Student: The target is a DUF943 family protein from Citrobacter: MRKYALFISSLFLLSPLAFYGWFVLTSGEHHYKRDDIFSYWLYTPDTLKIIPLISEDIDYNYDYDLDEQRTLVIITWHHVKDVAEKKTVLRDFLQQLGSSIKYDCLWIYHDPNDFSSNYHRYCVYQKSDILELEFVERVK

The starting nanobody, numbered sequentially, is: DVQLQASGGGSVQAGGSLRLSCVASQNVDSFRYTGWYRQVPGSQRERVALIHRDNPFYAGSVEGRFTISRDNAKNSIYLQMNNLKPEDSAVYYCRAYRGGSYWGQGTQVTVSS

The predicted pose of the binder on its target:
Amino acid sequence: MRKYALFISSLFLLSPLAFYGWFVLTSGEHHYKRDDIFSYWLYTPDTLKIIPLISEDIDYNYDYDLDEQRTLVIITWHHVKDVAEKKTVLRDFLQQLGSSIKYDCLWIYHDPNDFSSNYHRYCVYQKSDILELEFVERVK
Amino acid sequence: DVQLQASGGGSVQAGGSLRLSCVASQNVDSFRYTGWYRQVPGSQRERVALIHRDNPFYAGSVEGRFTISRDNAKNSIYLQMNNLKPEDSAVYYCRAYRGGSYWGQGTQVTVSS
Repeated sequence: MRKYALFISSLFLLSPLAFYGWFVLTSGEHHYKRDDIFSYWLYTPDTLKIIPLISEDIDYNYDYDLDEQRTLVIITWHHVKDVAEKKTVLRDFLQQLGSSIKYDCLWIYHDPNDFSSNYHRYCVYQKSDILELEFVERVK
Repeated sequence: DVQLQASGGGSVQAGGSLRLSCVASQNVDSFRYTGWYRQVPGSQRERVALIHRDNPFYAGSVEGRFTISRDNAKNSIYLQMNNLKPEDSAVYYCRAYRGGSYWGQGTQVTVSS
């Protein structure tokens, strides 16, 4: 009884710290690489984990805007060979996720009849031999 | 540190127009996004317009009446407000975002019926 009471009391004391730690970890901007397994698991949306290999020089940037309750994740591939071909690979990937592609962006709506219900947006950008895939999630 | 100076507010009759300006102390193209927000006393601040990667986005209540724009040479963002309504009356704040928020001091817009 006494050792279980101490263990249970420790769990209650750790709960506010656990919530605070989670809040700190999931707020603000975080840069990471694919070999950072914890950051990759924590910050990378599942739909972005199945993207085909574009180049080996990959960077990730996660940013959560507390004022907007908006998640932004950017994958950047550097030194892309055959950039026009690889951009087509990314565009084809987006077409597998949904059909509403305009301006190299896929728009996913919570209610397809209400454009203000935009839930997710995926955009492909090119700059010289760099490709970016930008993910934006709206919670509200 | 980034400083934003908002201006251009004032009083106008319903149906009138105003243009808000916000001057940044750094290049406005260095921010992830920039925008305009408004707040009526006793309410939460709400997004009015946003520029993200050169694309504008608007709240449904102002779409078609308001236009957001950016002038990188002047480090400024603008909000052209046309066909103003009494419900548009609020303090308008400009915002720049880069890993965190930078807010302007606000400018009062009052629309009388």

Tutor: Every structure and binding outcome here is computed rather than measured.

Student: Would Y33F+L50E be preferred over the starting nanobody?

Tutor: Yes, it is predicted to bind far better and becomes the current lead. The start has no reliable pose. Now F33 in CDR1 packs against target R70 and L72, while E50 in CDR2 forms a salt bridge with R70. An acid suits that arginine, though this pair alone cannot apportion credit.

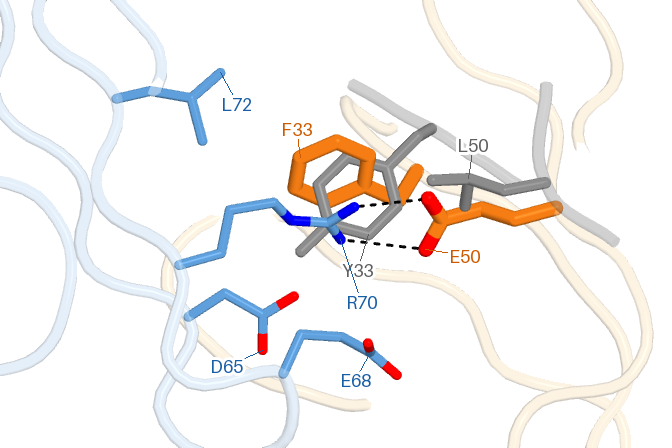
Y33F+L50E near target R70 and L72, with old side chains gray, new ones orange and target residues blue. Each close-up shows one of several predicted models, with close polar atoms joined by dashes; some don't hold up in repeat predictions, and the text doesn't count them.

Student: How would you characterise the outcome of H52E?

Tutor: Predicted binding is greatly impaired. In CDR2, H52 hydrogen-bonds to target E134. Glutamate pairs with target R121 but puts negative charge beside E134, and binder R32 loses its salt bridges to target E29 and D63. Those costs may outweigh the new pairing.

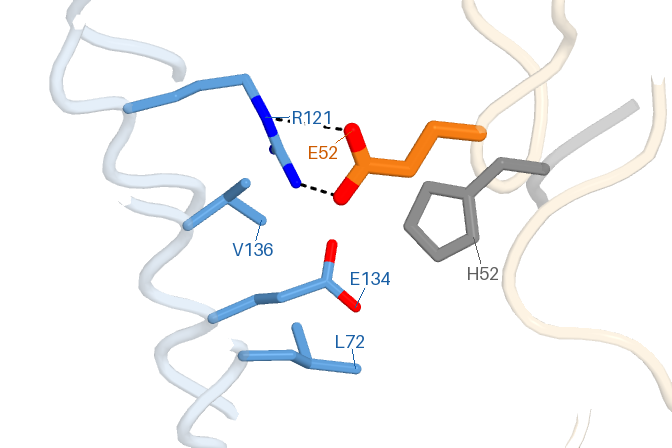
H52E near target R121 and E134.

Student: In what direction, if any, does R53Y move binding?

Tutor: Sharply downward, in the prediction. R53 in CDR2 lies against target Y125 and forms salt bridges with E132 and E134. Tyrosine keeps only the Y125 packing, and contacts shift elsewhere. This acidic patch seems to want a positive charge.

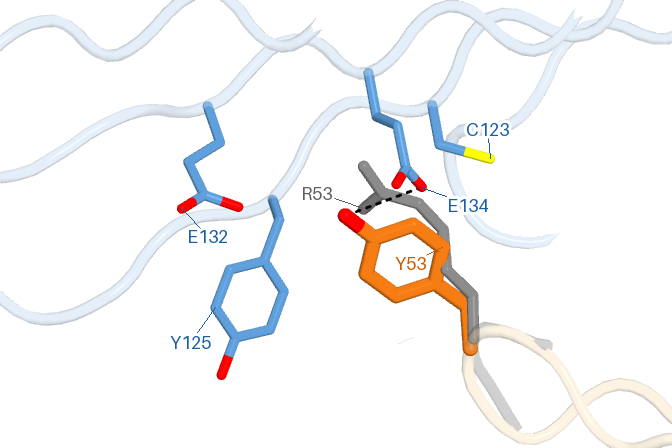
R53Y near target Y125, E132 and E134, with the old binder laid onto the new pose.

Student: Would swapping to P56I improve our hit?

Tutor: Yes, it is a predicted improvement and joins the current lead. Neither residue at this CDR2 position touches the target consistently, so contacts do not explain the gain. Replacing proline might let the loop settle differently.

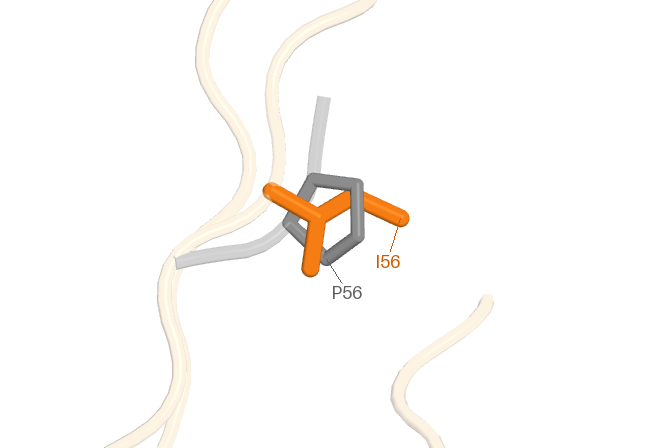
P56I, with no target residue close enough to draw.

Student: Does F33L+R98N leave binding intact?

Tutor: No, predicted binding suffers badly, and no dependable pose remains. The candidate removes both the ring resting on target R70 and L72 and the CDR3 arginine paired with target E29. Either loss could be responsible.

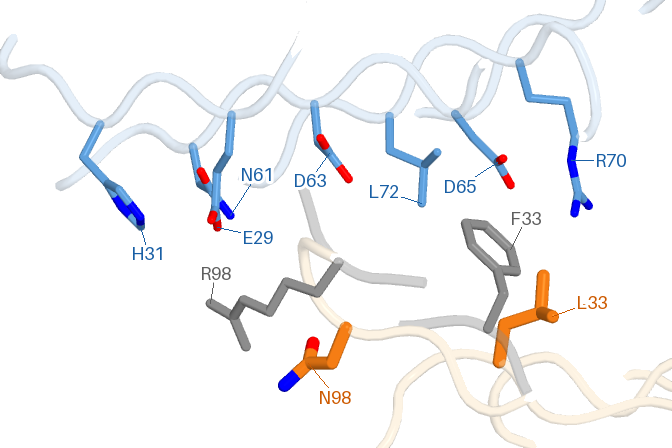
F33L+R98N near target E29, R70 and L72.

Student: Does Y97S weaken or strengthen the association?

Tutor: Neither, as modelled, so Y97 stays. This CDR3 tyrosine packs on target D63 and D65 and hydrogen-bonds to D63 and the backbone of Y64 and D65. Serine only grazes D65 and R70, but binder W103 gains a hydrogen bond to target D67, which may compensate.

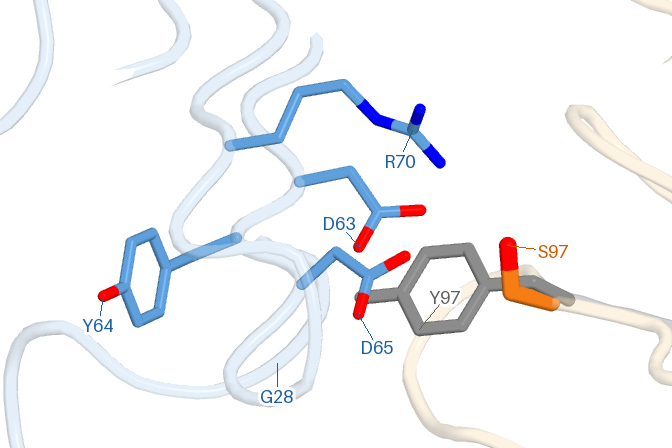
Y97S near target D63, Y64, D65 and R70.

Student: Would R95H+G99T be preferred over the current lead?

Tutor: No, the lead is predicted to bind far better, and this candidate cannot be placed with confidence. In the lead's CDR3, R95 forms salt bridges with target D65 and D67, and the G99 backbone hydrogen-bonds to D63. Histidine is shorter and mostly neutral, while threonine could constrain the loop, but their effects are not separated.

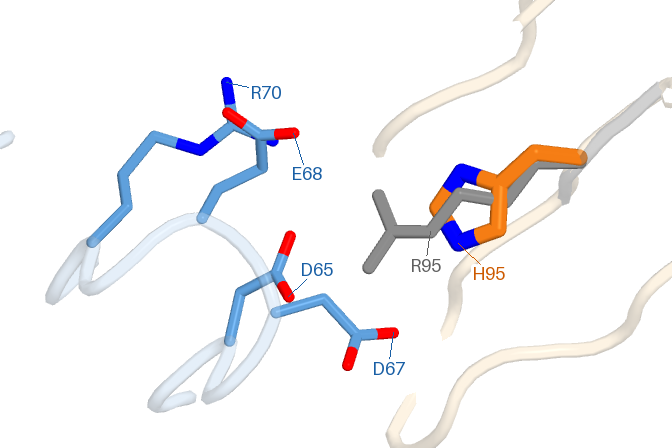
R95H near target D65 and D67, with the variant laid onto the earlier design's pose.

Student: What is the outcome of F33Y?

Tutor: Predicted binding is about unchanged, and F33 stays. The restored tyrosine packs on target D65 and R70 instead of R70 and L72, and binder R47 gains packing against target E68. Since either ring serves, L50E probably supplied most of the first candidate's gain.

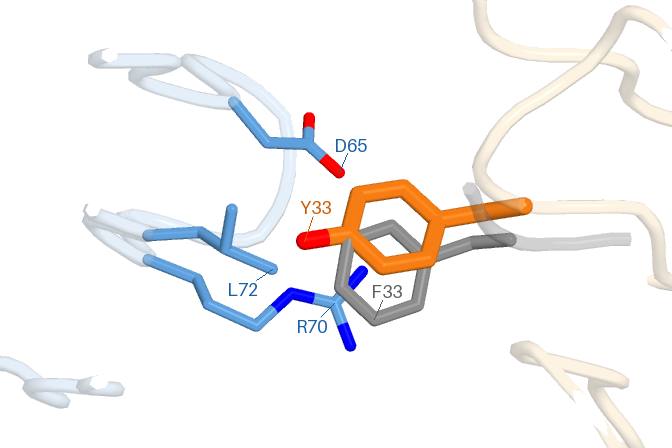
F33Y near target D65, R70 and L72.

Student: Which way, if any, does N55R+Y97L move binding?

Tutor: Steeply downward, by prediction. N55 in CDR2 just brushes target R121 and Y125, whereas arginine rests on W107. L97 gives up the tyrosine's hydrogen bonds and scarcely reaches target D63 and L72. Binder R32 also loses D63, and F33 loses L72. This pair alone cannot assign blame.

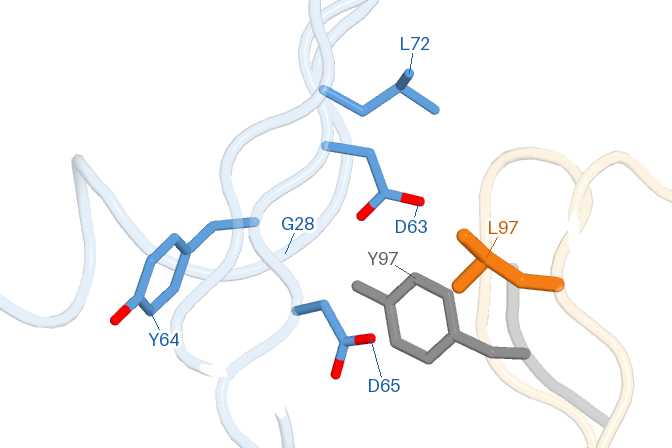
Y97L near target D63, Y64, D65 and L72.

Student: Would Y97L by itself improve our hit?

Tutor: No, it is a large predicted setback even without N55R. Leucine keeps only packing on target D65, while binder R32 and F33 lose packing on target D63 and L72, respectively. Serine was tolerated, so losing the tyrosine's bonds cannot be the whole explanation. A branched, nonpolar side chain may fit poorly among these aspartates and disturb its neighbours.

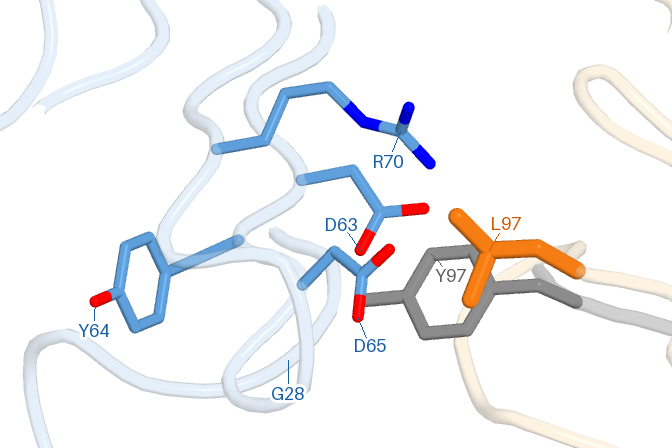
Y97L near target D63, Y64 and D65.

Student: Does R98D leave binding intact?

Tutor: No, it impairs predicted binding. The salt bridge to target E29 gives way to two negative charges close together, and binder R32 loses its hold on target D63. Repulsion is a plausible cause.

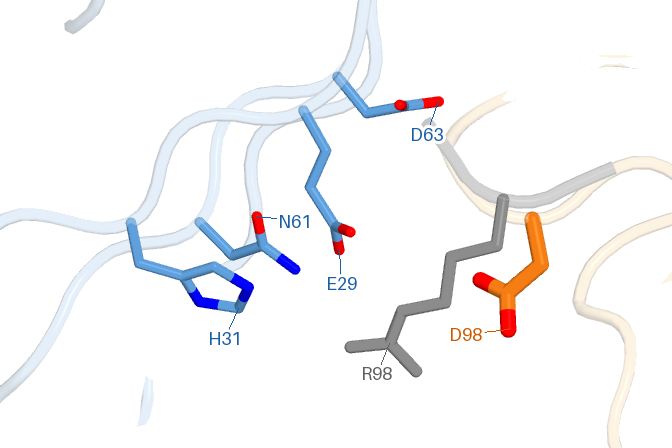
R98D near target E29 and D63.

Student: Does R32Y weaken or strengthen the association?

Tutor: It is predicted to strengthen it, making this the current lead. In CDR1, R32 forms salt bridges with target E29 and D63, hydrogen-bonds to N61 and packs on D63 and L72. Tyrosine hydrogen-bonds to E29 and N61, keeps that packing and adds I74. A ring with a polar tip seems well matched to this mixed surface.

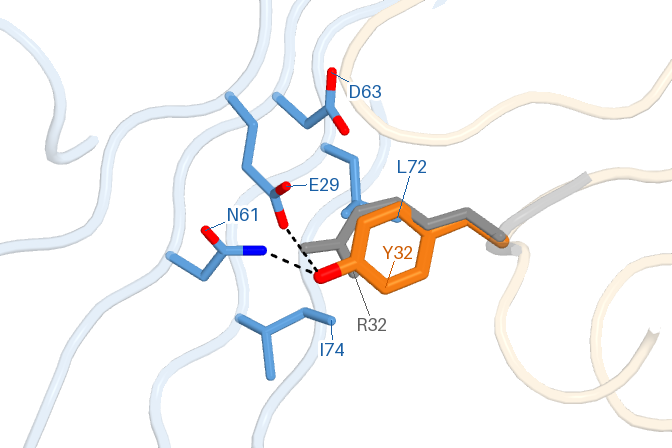
R32Y near target E29, N61, D63, L72 and I74.

Student: Would H52E be preferred over this lead?

Tutor: No, neither is predicted to bind better, so H52 stays. Glutamate again trades the hydrogen bond to target E134 for a salt bridge with R121 and a like charge near E134, while binder N55 now hydrogen-bonds to target Y125. The earlier penalty may have depended on the background, which now carries I56 and has no R32 bridges to lose.

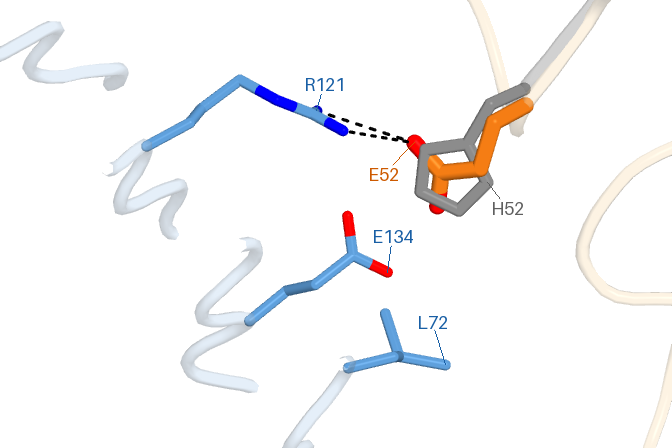
H52E near target R121 and E134.

Student: How would you characterise R95N?

Tutor: Predicted binding is severely impaired. Short, neutral asparagine makes no lasting contact where arginine bridged target D65 and D67. Binder R47 and S101 also lose their bonds to target E68 and D67, respectively. A new salt bridge from binder E50 to target R138 apparently cannot make up for this.

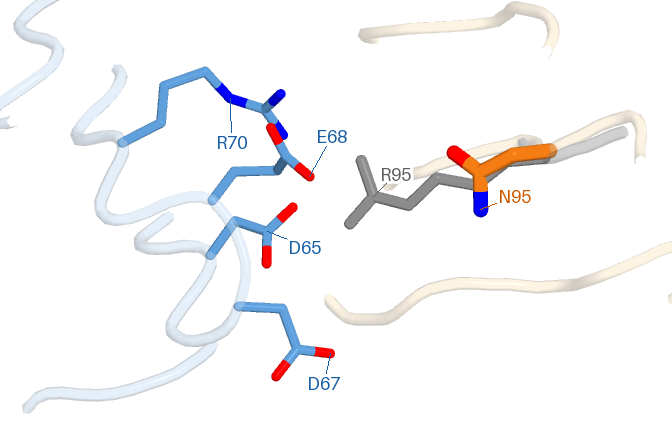
R95N near target D65, D67 and E68.

Student: In what direction, if any, does R53F+N55E move binding?

Tutor: Far downward, according to the prediction. F53 keeps the packing on target Y125 but loses the salt bridges to E132 and E134, while E55 gains one with R121. The resemblance to R53Y points to the missing arginine, though N55E is never tested alone.

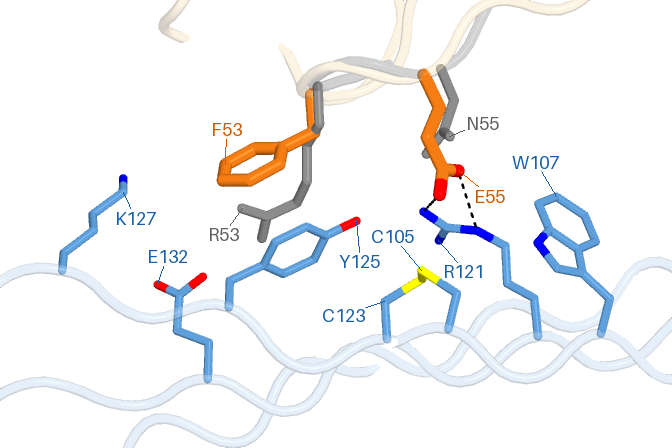
R53F+N55E near target R121, Y125 and E132.

Student: Would swapping to Y32Q improve our hit?

Tutor: No, it is a predicted setback. Glutamine retains only the packing on target L72, losing the hydrogen bonds to E29 and N61 and the packing on D63 and I74. It probably lacks the reach and breadth to cover this patch.

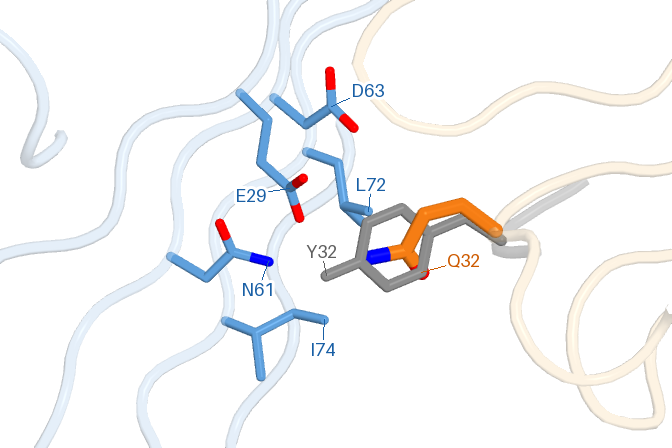
Y32Q near target E29, N61, D63, L72 and I74.

Student: Which design is best overall?

Tutor: The one carrying R32Y+Y33F+L50E+P56I, which has a confidently modelled interface and is predicted to bind far better than the start: DVQLQASGGGSVQAGGSLRLSCVASQNVDSFYFTGWYRQVPGSQRERVAEIHRDNIFYAGSVEGRFTISRDNAKNSIYLQMNNLKPEDSAVYYCRAYRGGSYWGQGTQVTVSS

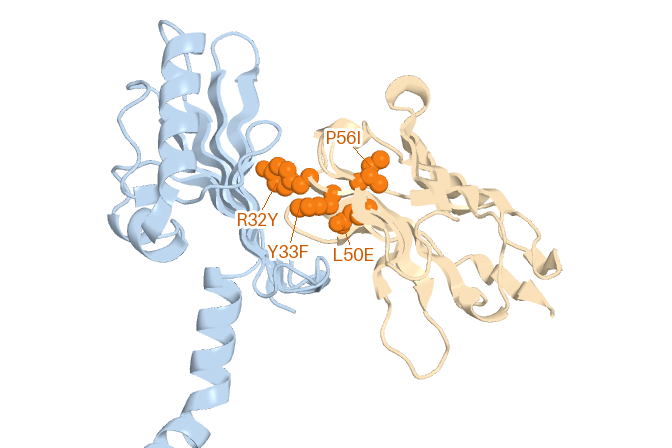
The final complex, with the target pale blue, the binder pale orange and side chains that differ from the start as orange spheres.

Student: What does this target want from a binder?

Tutor: The predictions favor charges matched to a largely acidic face. That means binder R53 against target E132 and E134, R95 against D65 and D67, and R98 against E29, with binder E50 meeting the positive R70. Framework Y37 and R47 contact target E68, though neither is varied.

They also favor aromatic rings around target L72 and R70: tyrosine at binder position 32, and phenylalanine or tyrosine at 33. Isoleucine is preferred to proline at 56, for unclear reasons. Position 97 accepts tyrosine or serine, and histidine is the safer choice at 52, where glutamate at best breaks even.

They disfavor neutral replacements for R53 or R95, an acid at 98, leucine at 97 and glutamine at 32.